Antibody substitutions against a Vibrionales DUF2799 protein

The target is a DUF2799 domain-containing protein from Vibrionales, possibly a single domain of it. Its site is mostly helical, with adjoining loops and the C-terminal tail. All structures and binding outcomes described here come from computation, and none is measured.

Target sequence: MRKTIVVGLLIGLAGCAASTQQLAEDGDWSEIGYRDGLRGQTQRSYSALNKFGQANQADYDQGYLKGVAEYCNPDHAYQIGLSGFNYEGVCEGTEEAQRFRMEWQRGWADSNN

Starting antibody Fv: VH: QVQLVQSGAEVKKPGSSVKVSCKASGGSVSSHFISWVRQAPGQGLEWMGWILAFIGRENYAQKFQGRVIITADESSNTAYMELNSLKSEDTAVYYCAKLGTEYTPTSGGPSPIAFDIWGQGTMVTVSS VL: DIVLTQTPLSLPVSLGDQASISCRSSQSLVNRRGDNRLHWYLQKPGQSPKLLIYKASNRYSGVPDRFSGSGSGTDFTLKISRVEAEDLGVYFCSQQAFAPRVTFGAGTKLELK

A model of the two together, with the target as the first chain:
């Protein structure tokens, strides 16, 4: 079971924008990738990652694939669509893609978007 | 069945921040929309935002954008609302609430109902 | 933003009276599935709000059958067939027809004459 962890017990706070810069400074590129994938965002380019520091692309990509695998759960797609978050198509090419899209669309229709 | 228990009352000075907790039991905080709603003394209800924790995404009412941070911690089964740059008009009871769902054959799966479970509320008083 | 206008704002009653509360929306609350996404809550003195009616007319679990909701589109009504002492408090209508926003009416205080 994956969780959104608030690193904030340390000095660290829960903010994702602040956490990206802090994670890069800590060298935790796999966590940056994981969060991008879990949010259903498209994969960042190497040049975009390097703006935060010297990127470890391999770690980012590994984390990203893990996050996408969790995001692409069709049992969650209804609630994602209901929340009004756009589907960026990151699940296309998987066995679950069609069901994910249909459930996302059903949630989107209930959100009246 | 889910229950939501909130942290205790707080007294704060203007310009400071407050972080209210909302601990779930009988269910997981990460599998539900958790909303924050406030009520100033003698006033109505005002929605602040929500979080969908299993994908780490949140949404805020425009009035609170930039001042509110809503988070969740699955390991402690707790959602949080942090409000920064407090002013006296932020004096209110702050509630967490979860969006209920029901299963109906006509919906083809789970479908939302309304905020079915509410925390007990947390009084935040902002005074100089 | 969708504005919900409740009338009356104060409703004095005697126990045993029938009570009727109106909620008017600035926009239709019907989603693409045909559901009216209008809900009613009761807040008793010193308590959290409690769900009474969801999707215009469905009684939530444990709500007595003297409560009924009706209406569609923009005009909605909550009725109490015989007011009891435990029914006193403030009634709010609420909409969640448009992600991501939630709005509430100003409330109707049901109180003894």
């Amino acid at each position: 079971m994956r969780k959104t962890i608030v690193v904030g017990l340390l000095i660290g706070l829960a903010g994702c924008a602040a956490s990206t810069q802090q994670l890069a400074e800590d060298g935790d590129w796999s966590e940056i990738g994981y969060r991008d994938g879990l949010r259903g965002q498209t994969q960042r380019s190497y040049s975009a990652l390097n703006k935060f520091g010297q990127a470890n692309q391999a770690d980012y990509d590994q984390g990203y694939l893990k996050g996408v695998a969790e995001y692409c759960n069709p049992d969650h797609a209804y609630q994602i669509g209901l929340s009004g978050f756009n589907y960026e198509g990151v699940c296309e090419g998987t066995e679950e893609a069609q069901r994910f899209r249909m459930e996302w669309q059903r949630g989107w229709a209930d959100s009246n978007n | 069945q889910v229950q939501l228990v909130q942290s205790g009352a707080e007294v704060k000075k203007p310009g400071s921040s407050v972080k209210v907790s909302c601990k779930a039991s009988g269910g997981s905080v990460s599998s539900h929309f958790i909303s924050w709603v406030r009520q100033a003394p003698g006033q109505g209800l005002e929605w602040m935002g929500w979080i969908l924790a299993f994908i780490g995404r949140e949404n805020y009412a425009q009035k609170f954008q930039g001042r509110v941070i809503i988070t969740a911690d699955e390991s402690s089964n707790t959602a949080y609302m942090e409000l920064n740059s407090l002013k006296s008009e932020d004096t209110a009871v702050y509630y967490c609430a979860k969006l209920g769902t029901e299963y109906t054959p006509t919906s083809g799966g789970p479908s939302p109902i309304a905020f079915d479970i509410w925390g007990q509320g947390t009084m935040v008083t902002v005074s100089s | 933003d969708i504005v919900l206008t409740q009338t009356p704002l104060s409703l004095p009653v005697s126990l045993g009276d029938q009570a009727s509360i109106s909620c008017r929306s600035s926009q239709s609350l019907v989603n693409r599935r045909g559901d009216n996404r209008l809900h009613w809550y009761l807040q008793k003195p010193g308590q959290s709000p409690k769900l009474l009616i969801y999707k215009a007319s469905n009684r939530y679990s444990g709500v007595p059958d003297r409560f009924s909701g009706s209406g569609s589109g923009t005009d909605f009504t909550l009725k109490i067939s015989r007011v009891e002492a435990e029914d006193l408090g403030v009634y709010f209508c609420s909409q969640q027809a448009f992600a991501p926003r939630v709005t509430f009416g100003a409330g109707t205080k049901l109180e003894l004459k």

Numbering is sequential along each chain and follows no antibody scheme. At the start, heavy-chain CDR-H1 and CDR-H2 cover target Arg39 and a patch from Tyr71 to Phe85. CDR-H3 reaches target Tyr78, Leu82 and Arg106, while the light-chain loops meet the target's C-terminal end. Each variant is compared with the reference, the best design so far.

1. Heavy-chain arginine 57 to histidine, with heavy-chain serine 107 to threonine, sends computed binding up, and both enter the reference. The pose shifts. His57 stays against target Phe85 but loses arginine's packing and hydrogen bond with target Arg39. Thr107 rests against target Arg106, which serine only grazes. This variant alone cannot apportion the gain.

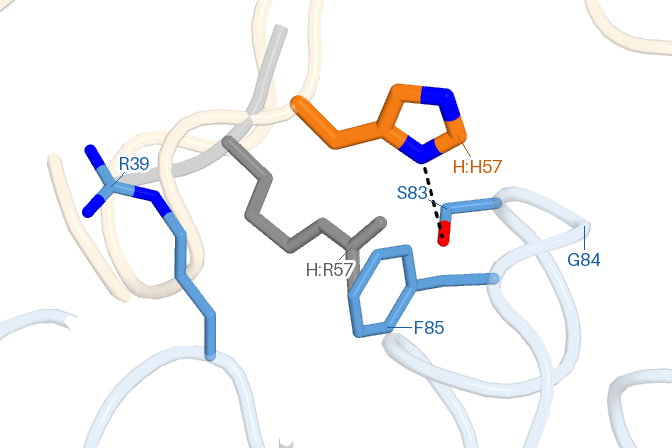
Heavy-chain arginine 57 to histidine near target Arg39 and Phe85, with the old side chain gray, the new one orange and target residues blue. Only one of the repeated predictions is pictured each time, with dashes for its possible hydrogen bonds; the text follows the consensus of the predictions, so the two can differ.

2. Heavy-chain phenylalanine 33 to serine, with light-chain alanine 99 to serine, is computed to be unfavorable. The phenyl ring covers target Gln79, Leu82 and Ser83, whereas Ser33 scarcely reaches Gln79 in the shifted pose. Light-chain position 99 makes only marginal contact either way, so lost ring packing is a plausible but unisolated cause.

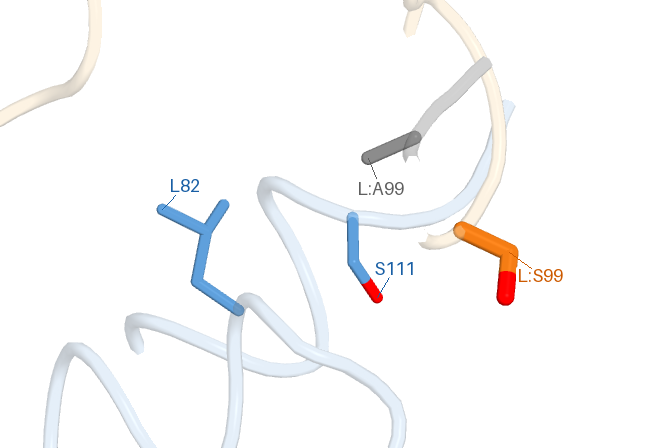
Light-chain alanine 99 to serine, beside target Leu82 and Ser111.

3. With heavy-chain phenylalanine 33 to isoleucine and heavy-chain proline 110 to tyrosine, computed binding goes down sharply. In the reference, Pro110 lies against target Tyr78 and its backbone hydrogen-bonds to target Arg106. The variant cannot be placed reliably, so its contacts offer no explanation.

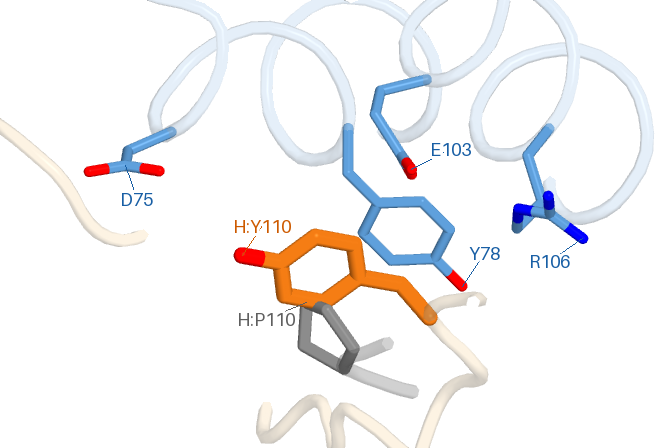
Heavy-chain proline 110 to tyrosine, with target Tyr78, Glu103 and Arg106.

4. Heavy-chain phenylalanine 33 to isoleucine alone lowers computed binding. The smaller, branched side chain may cover target Gln79, Leu82 and Ser83 less well, but the pose is too uncertain to tell. The loss is milder than in variant 3, suggesting that Tyr110 adds a cost there.

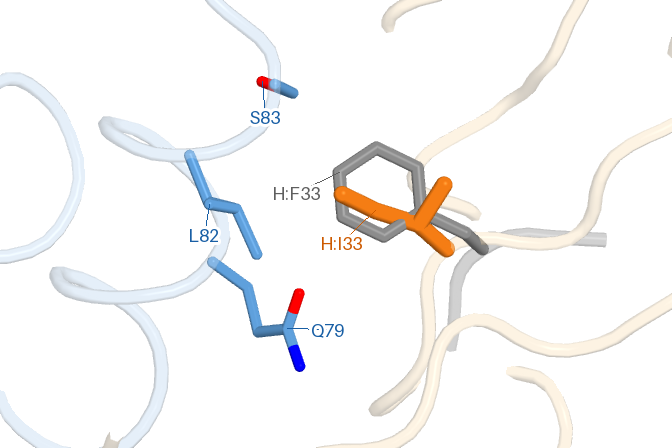
Heavy-chain phenylalanine 33 to isoleucine, with target Gln79, Leu82 and Ser83.

5. Heavy-chain phenylalanine 33 to proline, with heavy-chain serine 111 to arginine, is computed to be strongly unfavorable. No trustworthy pose emerges. Proline removes the aromatic ring and constrains the backbone, while arginine adds bulk and charge where serine just brushes target Tyr78 and Asp110. Either could be responsible.

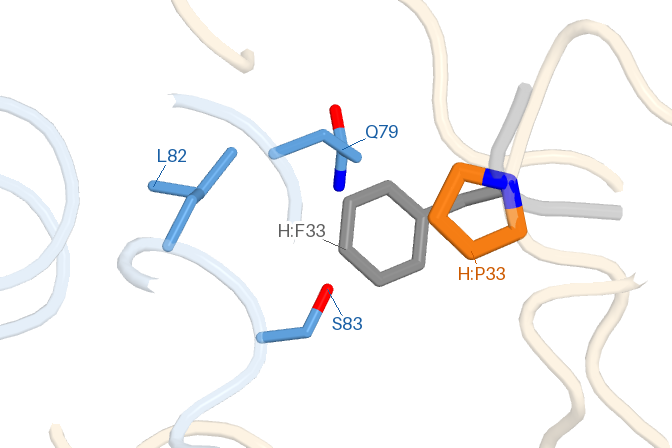
Heavy-chain phenylalanine 33 to proline, with target Gln79, Leu82 and Ser83.

6. Pairing heavy-chain phenylalanine 33 to isoleucine with heavy-chain isoleucine 55 to valine takes computed binding down. Of the ring's target partners, Ile33 retains only Ser83. Val55 keeps target Ile80 and trades Phe85 for Tyr71. The shifted pose gains contacts elsewhere, apparently too little to offset losses that include the heavy-chain Ser31 backbone hydrogen bond to target Gln79.

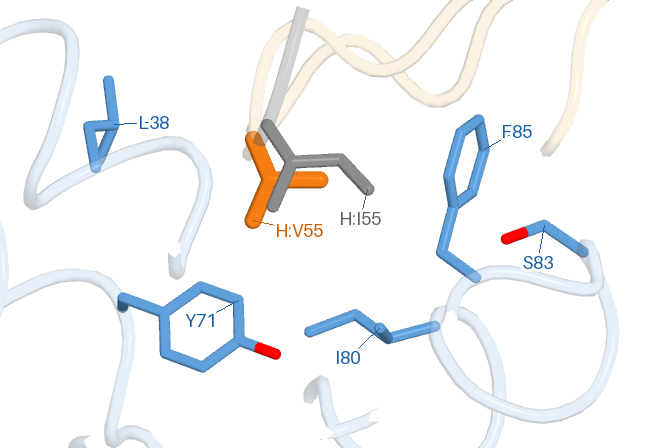
Heavy-chain isoleucine 55 to valine, among target Tyr71, Ile80 and Phe85.

7. Returning heavy-chain threonine 107 to serine is computed to be unfavorable. Serine still meets target Arg106 and even adds a hydrogen bond, so local contacts do not explain the loss. The pose shifts and heavy-chain Trp50 leaves target Ser83, which may matter more. Threonine stays.

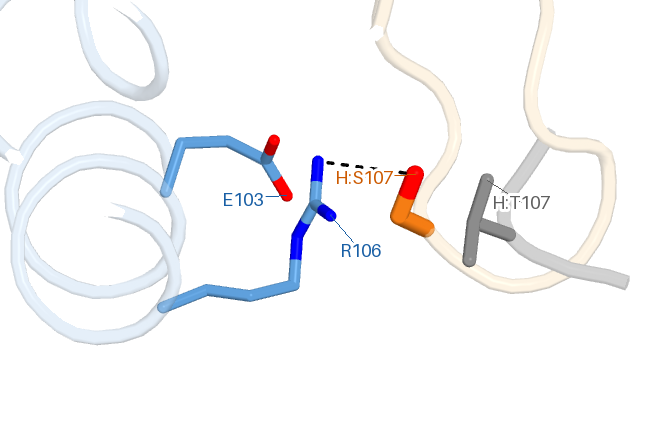
Heavy-chain threonine 107 to serine near target Glu103 and Arg106, with the old binder laid onto the new pose.

8. With heavy-chain phenylalanine 33 to isoleucine and heavy-chain histidine 57 to arginine, computed binding goes up, and both are carried forward. Ile33 contacts target Gln79, and Arg57 regains its packing against target Arg39 and its hydrogen bond to that backbone. As the pose shifts, heavy-chain Leu52 meets target Ile80 and Phe85, and heavy-chain Asn59 also reaches Phe85. Only position 57 differs from variant 4, so the predictions prefer arginine to histidine alongside Ile33. They do not show that isoleucine itself helps.

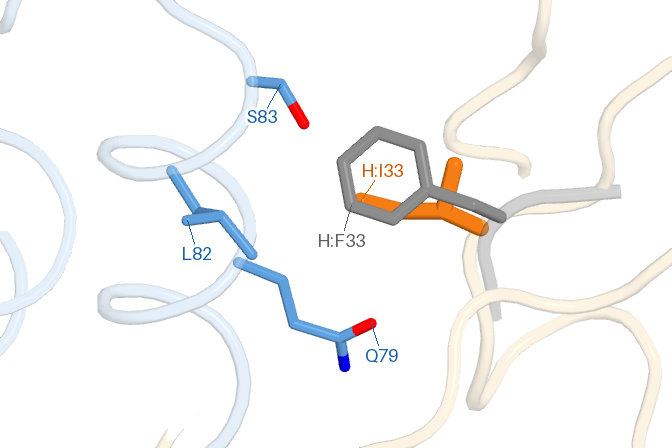
Heavy-chain phenylalanine 33 to isoleucine, beside target Gln79, Leu82 and Ser83.

9. Heavy-chain isoleucine 55 to serine, with light-chain arginine 32 to glycine, brings a large drop in computed binding. Small, polar Ser55 gives up hydrophobic contact with target Tyr71 and Ile80. Gly32 hardly reaches the target, whereas Arg32 hydrogen-bonds with Trp108, Ala109, Ser111 and Asn112. Both losses may contribute, and a new salt bridge from heavy-chain Glu58 to target Arg39 does not appear to compensate.

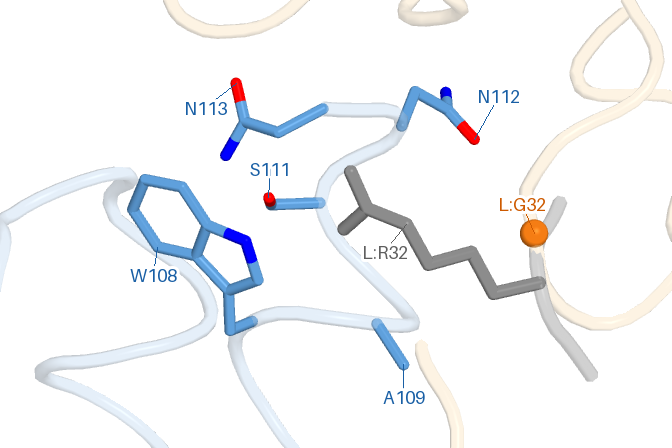
Light-chain arginine 32 to glycine, with target Trp108, Ala109, Ser111 and Asn112.

10. Heavy-chain proline 110 to tyrosine alone is computed to be strongly unfavorable. Tyrosine keeps the contacts with target Tyr78 but loses the backbone hydrogen bond to target Arg106. Light-chain Arg32 also loses hydrogen bonds to target Ala109 and Ser111, suggesting that the disturbance spreads beyond CDR-H3.

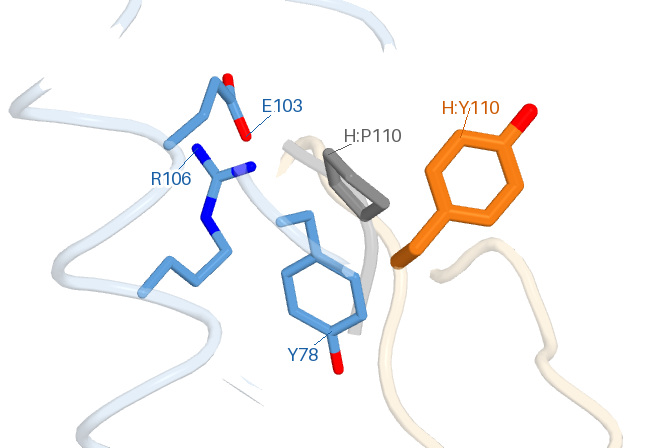
Heavy-chain proline 110 to tyrosine, near target Tyr78, Glu103 and Arg106.

11. For heavy-chain leucine 99 to valine plus light-chain alanine 97 to leucine, computed binding goes down. The shorter Val99 nearly loses touch with target Leu82. Leu97 leans against target Asn112 but lacks alanine's backbone hydrogen bonds to it. Either loss could outweigh the new light-chain contacts with target Ser111 and Asn113.

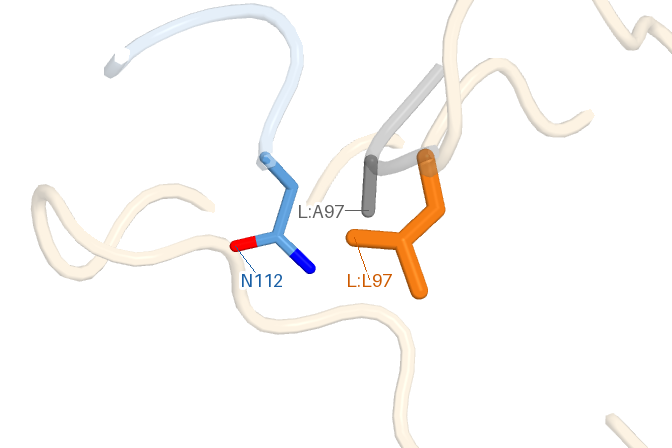
Light-chain alanine 97 to leucine, beside target Asn112.

12. Changing heavy-chain phenylalanine 54 to tyrosine reduces computed binding. The ring keeps target His76 but leaves Gln79 and Ile80 for Glu70 and Asn73, hydrogen-bonding to the Glu70 backbone. The hydroxyl seems to draw the ring away from more useful packing.

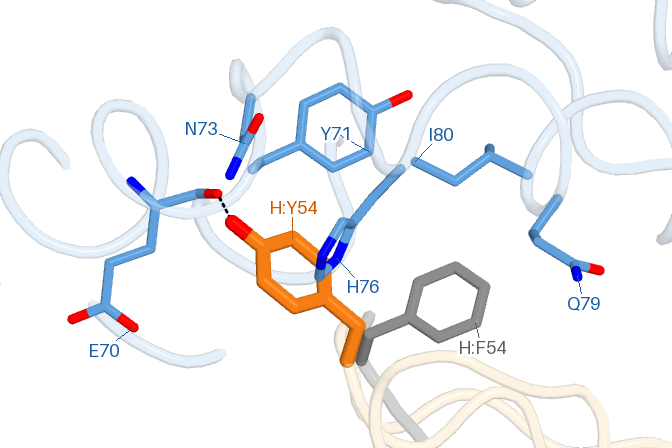
Heavy-chain phenylalanine 54 to tyrosine, with target Glu70, Asn73, His76, Gln79 and Ile80.

13. Heavy-chain arginine 57 to methionine sends computed binding far down. Methionine preserves packing with target Arg39 and Phe85, but its side chain cannot donate a hydrogen bond to the Arg39 backbone. Histidine also misses that bond, which supports the inference that arginine's polar tip matters here.

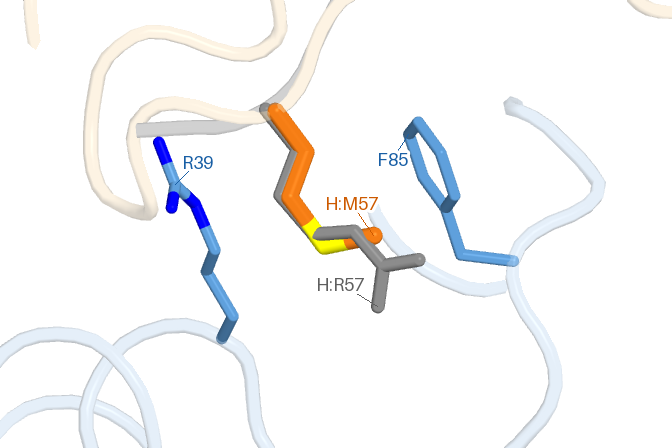
Heavy-chain arginine 57 to methionine, with target Arg39 and Phe85.

14. Heavy-chain glycine 56 to aspartate is computed to be favorable and joins the reference. The backbone hydrogen bond to target Arg39 remains, and the new carboxylate forms a salt bridge with the same residue. Charge pairing with no contact sacrificed probably explains the gain.

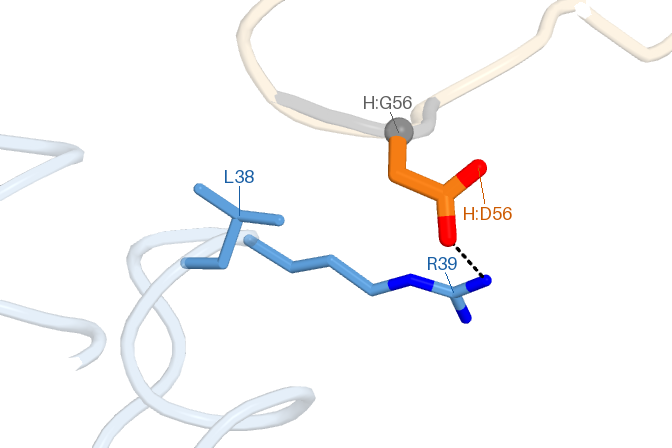
Heavy-chain glycine 56 to aspartate, beside target Leu38 and Arg39.

15. With heavy-chain proline 110 to tyrosine, computed binding goes up, and the substitution is kept. Tyr110 lies against target Tyr78 and Glu103, and this time its backbone retains the hydrogen bond to target Arg106. Heavy-chain Thr101 also gains contact with Tyr78. The retained bond may account for the contrast with variant 10, but the contacts do not show how Asp56, the only sequence difference, brings this about.

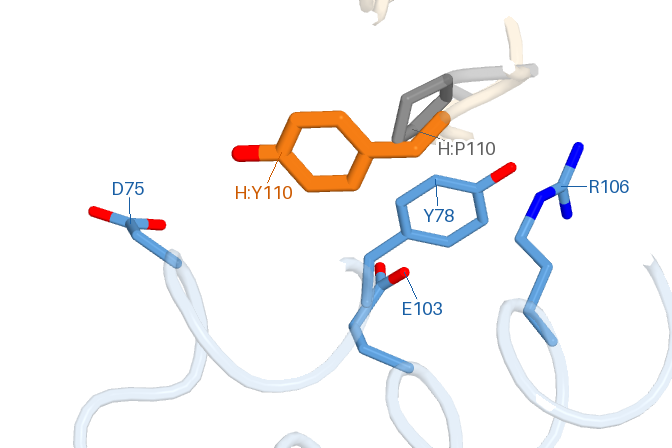
Heavy-chain proline 110 to tyrosine, with target Asp75, Tyr78, Glu103 and Arg106.

16. Heavy-chain tyrosine 110 to histidine leaves computed binding about level, so tyrosine stays. Histidine keeps the contacts with target Tyr78 and Arg106 and hydrogen-bonds to Glu103 instead of packing against it. Any benefit may be offset by light-chain Ala97 and Ala99 losing backbone hydrogen bonds to target Ser111.

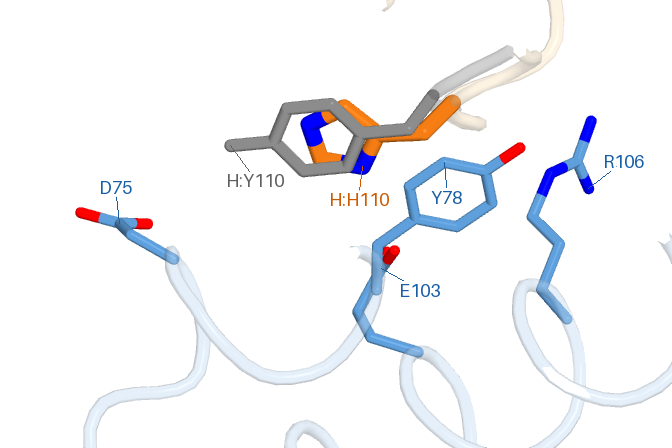
Heavy-chain tyrosine 110 to histidine, with target Asp75, Tyr78, Glu103 and Arg106.

The best design is variant 15, with a confidently modelled interface and computed binding far above the start. Its net substitutions are all heavy-chain: phenylalanine 33 to isoleucine, glycine 56 to aspartate, serine 107 to threonine and proline 110 to tyrosine.

Final sequence: VH: QVQLVQSGAEVKKPGSSVKVSCKASGGSVSSHIISWVRQAPGQGLEWMGWILAFIDRENYAQKFQGRVIITADESSNTAYMELNSLKSEDTAVYYCAKLGTEYTPTTGGYSPIAFDIWGQGTMVTVSS VL: DIVLTQTPLSLPVSLGDQASISCRSSQSLVNRRGDNRLHWYLQKPGQSPKLLIYKASNRYSGVPDRFSGSGSGTDFTLKISRVEAEDLGVYFCSQQAFAPRVTFGAGTKLELK

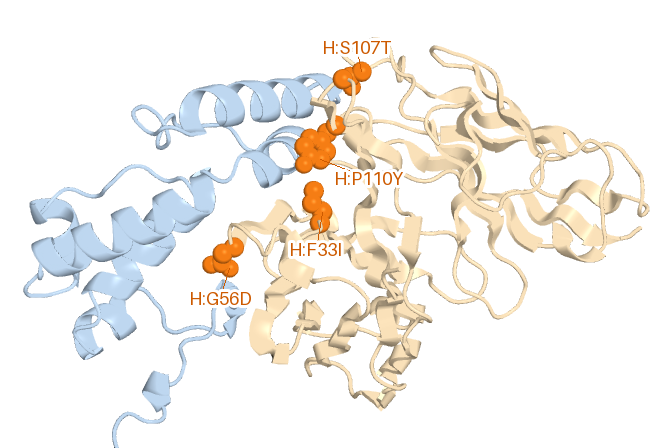
The final complex, with the target pale blue, the binder pale orange and side chains that differ from the start as orange spheres.

Around target Arg39, the predictions favor heavy-chain Asp56 to pair with the charge and Arg57 to bond to the backbone. Beside them, they favor hydrophobic heavy-chain Phe54 and Ile55 over the target's Tyr71, His76, Gln79 and Ile80 surface, although position 55 is never varied alone. In CDR-H3, they prefer threonine at 107 and, with Asp56 present, tyrosine or histidine at 110 against target Tyr78. Heavy-chain position 33 appears to suit a bulky hydrophobic side chain, with isoleucine faring well only alongside Arg57.

Paired substitutions more tentatively support keeping heavy-chain Leu99 against target Leu82, and light-chain Arg32 and Ala97 hydrogen-bonded to the target's C-terminal end. The predictions disfavor tyrosine at heavy-chain 54, methionine at 57, and the variants with serine or proline at 33. They also depend on context: a substitution computed to be unfavorable on one reference can be favorable on another.